# Side-chain changes in a nanobody against molybdopterin converting factor subunit 1

The target was molybdopterin converting factor subunit 1 from Gammaproteobacteria.

Target sequence: MTNKTKQTQTSASKFSLHLLYFASLADTLGRPSETLTPNKNITSVAELRQYLQQHDSRWASAAQGATILCAVNQTVARDDTPLRNGDEVAFFPPVTGG

Starting nanobody, numbered sequentially along the chain: QVQLVESGGGLVQAGGSLRLSCAASGNIRLFYTMGWYRQTPGSQRELVATIEAILGIPAGNTNYVDSVKGRFTISGDNAKNTVYLQMSSLKPEDTAVYYCNLAERSIRRSGGPDYWGQGTQVTVSS

Nothing here rests on a binding measurement, and every structure and outcome is a prediction.

## CDR1 and CDR2 around the target's F92 and Q74

As long as L55F was included, the binder was predicted to fall far short of the parent (the best design so far, at this point the starting one). L55, in CDR2, had packed against the target's F92, whereas the phenylalanine variant could not be placed reliably on the target. Pairing two aromatic rings is often favorable, but a ring is broader and more rigid than leucine and may not have fitted here.

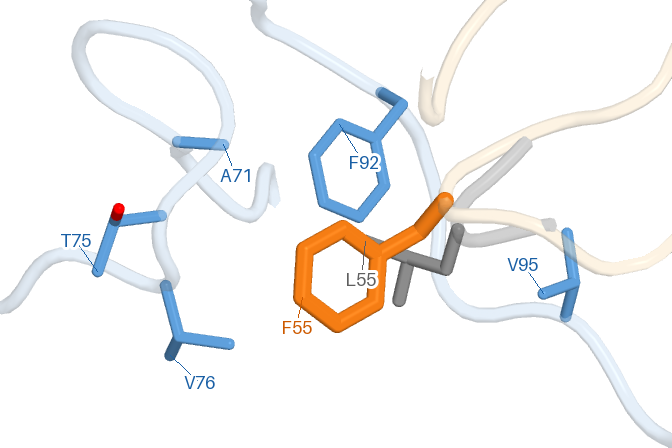
L55F near the target's V76, F92 and V95, with the old side chain in gray, the new one in orange and target residues in blue. The close-ups each come from a single predicted structure, whose polar contacts are dashed; some don't hold up in repeat predictions, and the text doesn't count them.

For the L30F variant, predicted binding deteriorated. L30, in CDR1, had held the target's Q74 in two ways, through a backbone hydrogen bond and through side-chain packing. With phenylalanine, no dependable binding arrangement emerged. The backbone groups were chemically the same, so the shape of the new side chain was the likelier problem.

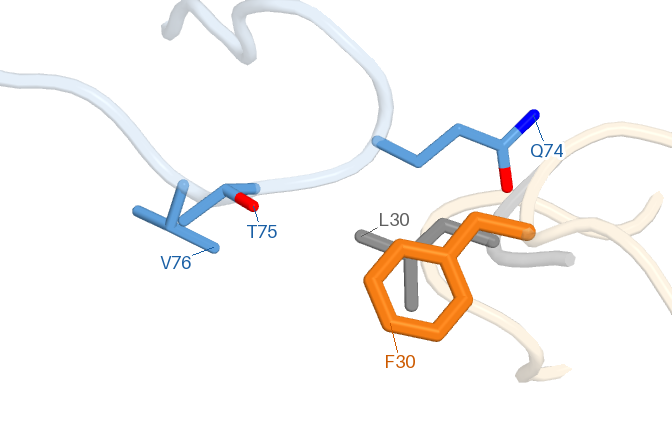
L30F beside the target's Q74, T75 and V76.

The next change was I54T, and its predicted outcome was a large loss of affinity. I54, in CDR2, had rested on a hydrophobic patch formed by the target's F22, F92 and V95, and the variant's position on the target became uncertain. Threonine branches like isoleucine but is shorter and carries a hydroxyl, so it probably covered these nonpolar residues poorly.

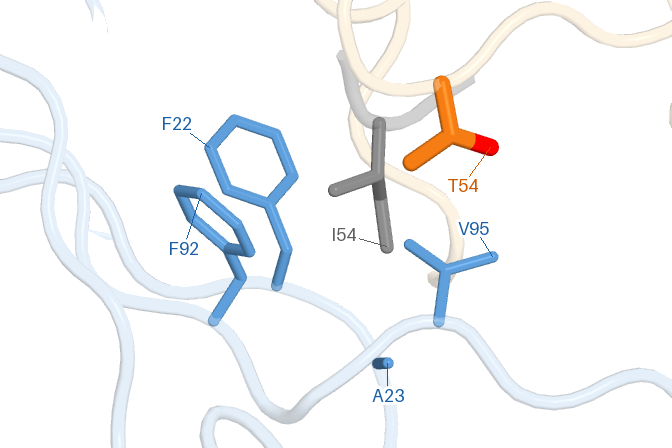
I54T with the target's F22, A23, F92 and V95.

Following I54D, the binder was expected to bind far more weakly. Again, no well-defined complex replaced the one in which isoleucine met the target's F22, F92 and V95. Burying a carboxylate strips it of water, and these side chains offered no compensating charge or hydrogen bond. Together, the two changes suggested that position 54 needed a sizeable hydrophobic residue.

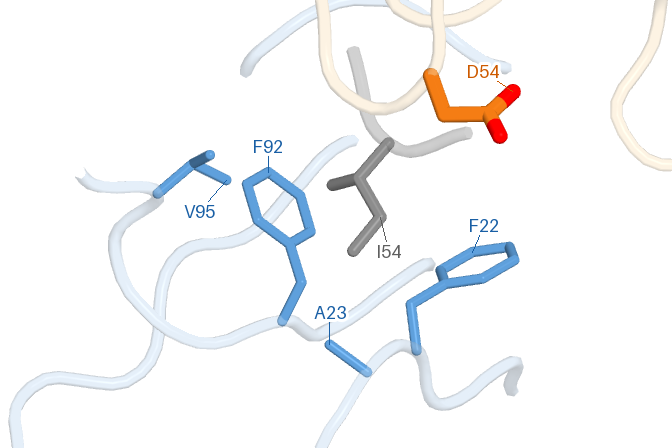
I54D with the target's F22, A23, F92 and V95.

When it came to F31N, modelled binding got much worse. F31, in CDR1, had lain against the target's F22, A71, A90 and F92, a surface where small alanines can leave room for a ring between aromatic neighbors. The asparagine variant had no convincing placement. A small polar amide presumably neither filled that space nor matched its oily character.

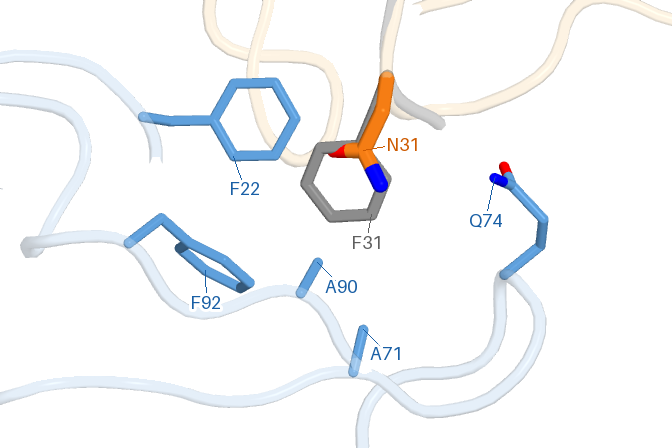
L-shaped side chains aside, F31N is shown laid onto the parent's pose near the target's F22, A71, A90 and F92.

With L55K in place, the binder was predicted to underperform the parent by a wide margin. Leucine's packing on the target's F92 gave way to an unresolved binding mode. Lysine reaches farther than leucine and ends in a positive charge, and either feature could have been awkward in this nonpolar setting.

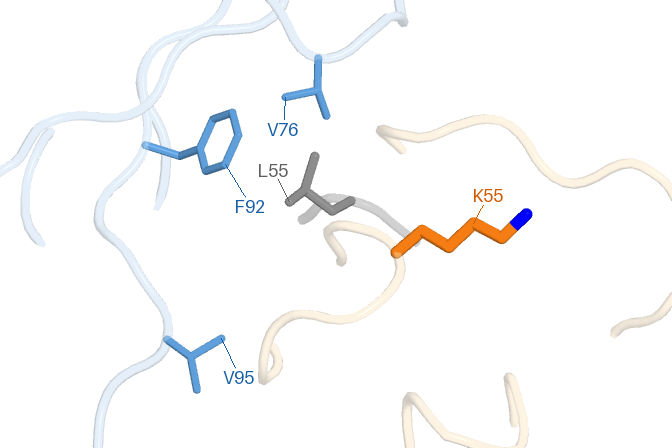
L55K near the target's V76, F92 and V95.

For the F31V variant, computed binding deteriorated sharply, and the nanobody had no clear position on the target. Valine kept the site hydrophobic but is too short to be likely to span the target's F22, A71, A90 and F92 as the ring had. Hydrophobicity alone therefore seemed insufficient, with size and shape mattering too.

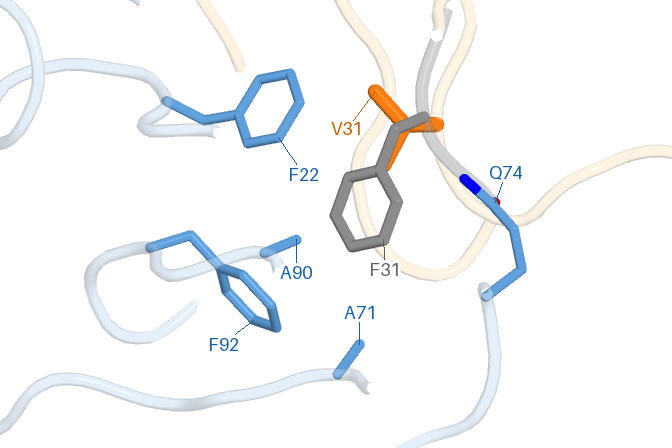
F31V with the target's F22, A71, Q74, A90 and F92.

L55W came next, with a large loss of affinity as the predicted outcome. In place of leucine's contact with the target's F92, there was no trustworthy complex to inspect. Tryptophan, phenylalanine and lysine differ chemically, but each is bulkier or longer than leucine, which pointed to limited room at position 55.

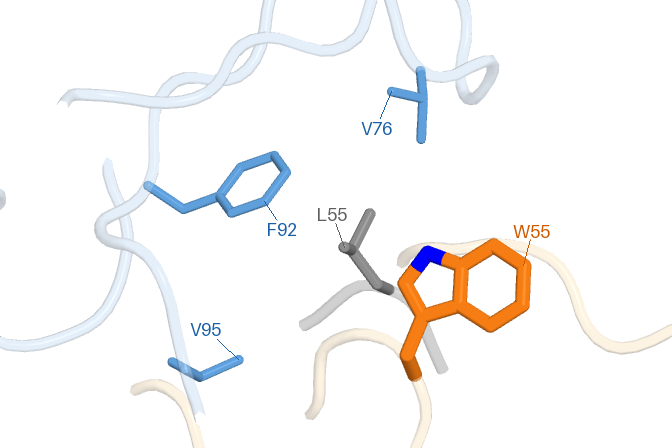
L55W near the target's V76, F92 and V95.

## CDR3 and CDR1 along the target's strands

Following S106G, the binder was predicted to bind about as strongly as before. S106, in CDR3, had only grazed the target's L20 and E88, and glycine did likewise, although the neighboring binder residue I107 lost its packing on the target's H18. The serine side chain apparently contributed little. With no clear gain, the change was not carried forward.

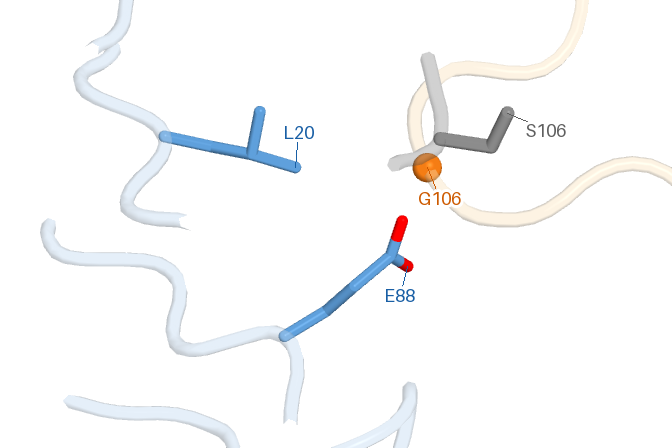
S106G beside the target's L20 and E88.

As for F31Q, predicted binding got far worse. Glutamine reaches farther than asparagine or valine, but it is flexible and polar, and the variant could not be positioned with any certainty. All three replacements had removed the broad ring that lay on the target's F22, A71, A90 and F92, making that ring a likely anchor. The starting design remained the parent.

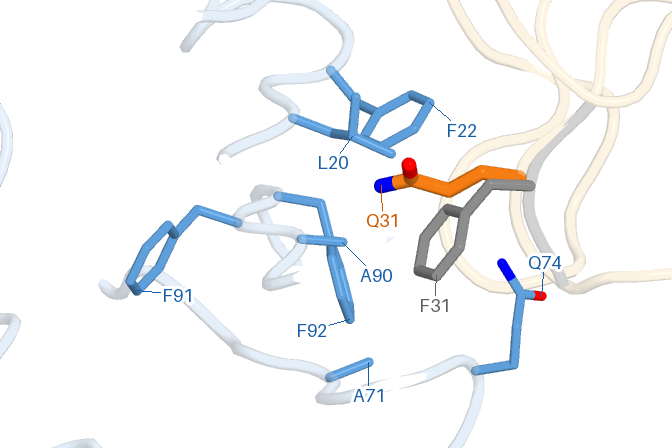
F31Q, laid onto the parent's pose, among target residues including F22, A71, A90 and F92.

## CDR2 near the target's V95 and CDR3 near its H18

As long as P58F was included, the binder was expected to outbind the parent. Neither proline nor phenylalanine at this CDR2 position kept up a contact with the target, but the adjacent binder residue A59 began to pack on the target's V95. Proline restricts the backbone, so replacing it may have let the loop settle differently. The direct contacts did not explain the gain, and this reading remained an inference. P58F was carried forward into the new parent.

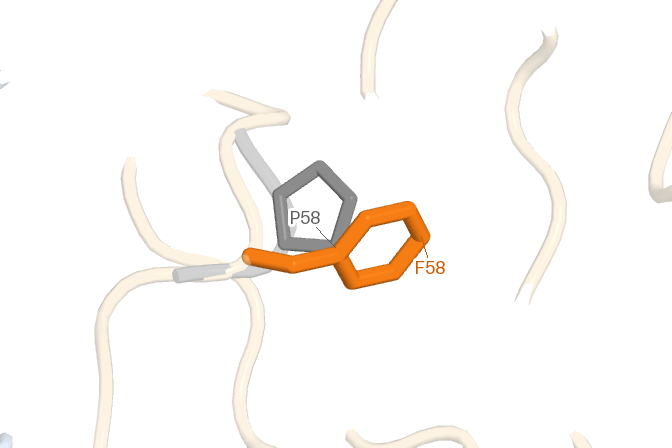
P58F, with no target residue close enough to be drawn.

For the I107W variant, predicted binding improved. In the parent, this CDR3 residue packed on the target's H18 and E88 and made a backbone hydrogen bond to E88, and tryptophan preserved all of this. With the partners unchanged, the benefit may have come from a broader face covering the same residues, as an indole ring is well suited to lying against histidine. The parent now carried P58F/I107W.

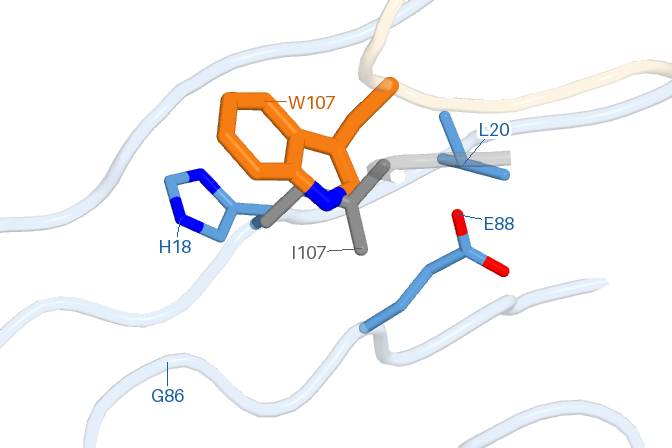
I107W with the target's H18, L20, G86 and E88.

## CDR1 and CDR2 at the target's loops and F92

L30F was tried again on this parent, and the predicted outcome was a loss of affinity. F30 retained the backbone hydrogen bond to the target's Q74 but lost leucine's packing against it. Elsewhere, the binder's N78 lost a hydrogen bond to the backbone of the target's G97. The ring had now been unfavorable in two backgrounds, which suggested that it fitted this loop less well than leucine did.

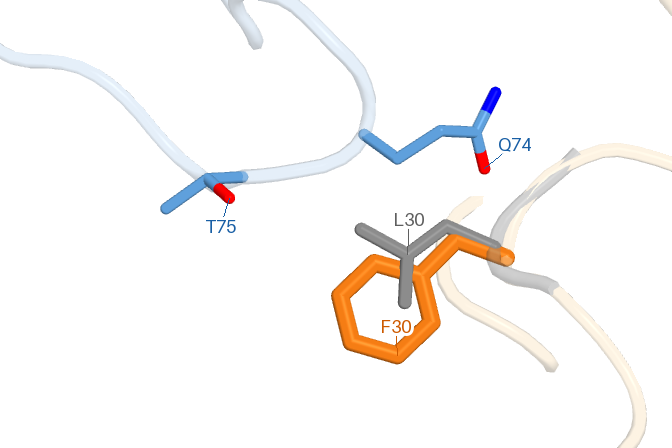
L30F beside the target's Q74 and T75.

Following E52Y, the binder was predicted to bind much more weakly. E52, in CDR2, had formed a hydrogen bond to the backbone of the target's A23, while the tyrosine variant yielded no credible complex. Tyrosine removed the carboxylate and introduced a large ring close to the target's main chain. This one variant could not distinguish the cost of the lost bond from that of crowding.

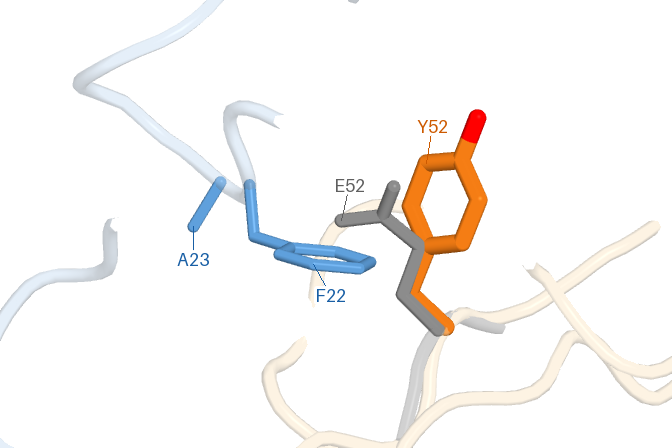
E52Y near the target's F22 and A23.

When it came to L55N, modelled binding got better. Leucine in this parent packed on the target's V76 and F92, and asparagine kept only the F92 contact. The binder also lost the hydrogen bond from E52 and the packing from N61, both to the target's A23, along with the hydrogen bond from N78 to the target's G97. The contacts thus did not account for the gain.

Unlike phenylalanine, lysine and tryptophan, asparagine is no larger than leucine, so the results were consistent with a site that favored compactness over hydrophobicity. Those three had been tested on the starting design, however, which limited the comparison. The result also implied that the E52 hydrogen bond was dispensable, at least in this variant. L55N joined P58F/I107W in the parent.

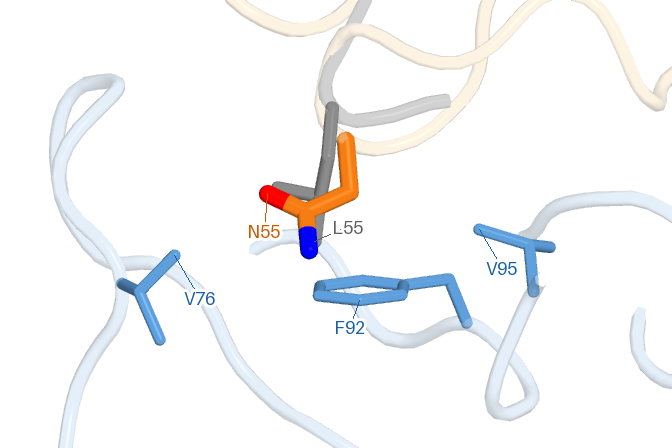
L55N near the target's V76, F92 and V95.

With R29G included, the binder was predicted to underperform the parent. R29, in CDR1, had packed against the target's Q74, which glycine hardly reached. The binder's W107 gained a hydrogen bond to the target's H18, but this was evidently not enough to compensate. Removing arginine's long side chain probably cost useful surface, and glycine may also have loosened the loop. The change was not kept.

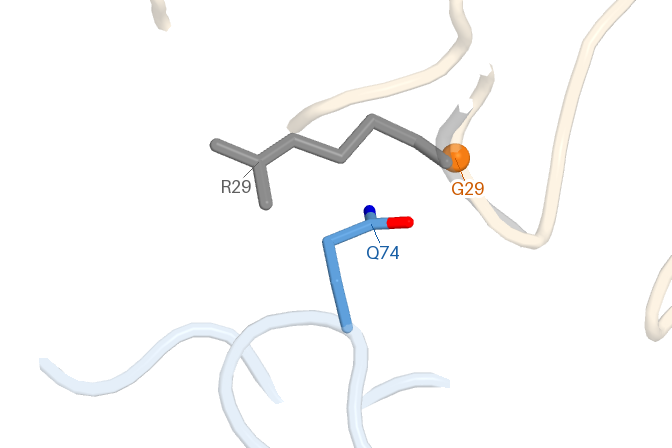
R29G beside the target's Q74.

## The interface as a whole

The best design carried L55N/P58F/I107W. It was predicted to bind far better than the starting nanobody, and its interface was modelled with confidence.

Final sequence: QVQLVESGGGLVQAGGSLRLSCAASGNIRLFYTMGWYRQTPGSQRELVATIEAINGIFAGNTNYVDSVKGRFTISGDNAKNTVYLQMSSLKPEDTAVYYCNLAERSWRRSGGPDYWGQGTQVTVSS

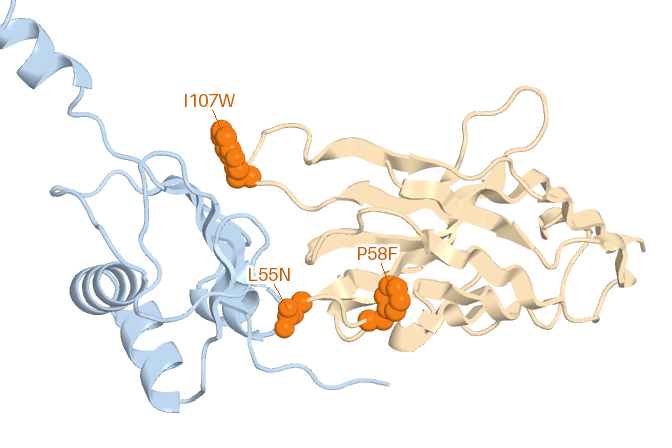
The whole final complex, with the target in pale blue, the binder in pale orange and the side chains that differ from the start as orange spheres.

The predictions favored a binder that covered the target's hydrophobic surface around F22 and F92, using an aromatic ring at binder position 31 and a substantial aliphatic side chain at 54. Smaller or polar replacements were strongly disfavored at both. Next to them, position 55 did best with a compact asparagine on the target's F92, and long or bulky residues were the ones to avoid. A tyrosine in place of the binder's E52 was also strongly disfavored. Phenylalanine was preferred to proline at 58, apparently through an indirect effect on CDR2, whose I57 packed on the target's V95 in the final complex.

Around this core, the predictions favored keeping the binder's R29 and L30 against the target's Q74, and avoiding glycine at 29 or phenylalanine at 30. In CDR3, R105 packed on the target's L20 and F22 and hydrogen-bonded to the backbone of its P32, though no change tested its importance. Position 106 tolerated glycine, while 107 favored the broad ring of tryptophan over the target's H18 and E88.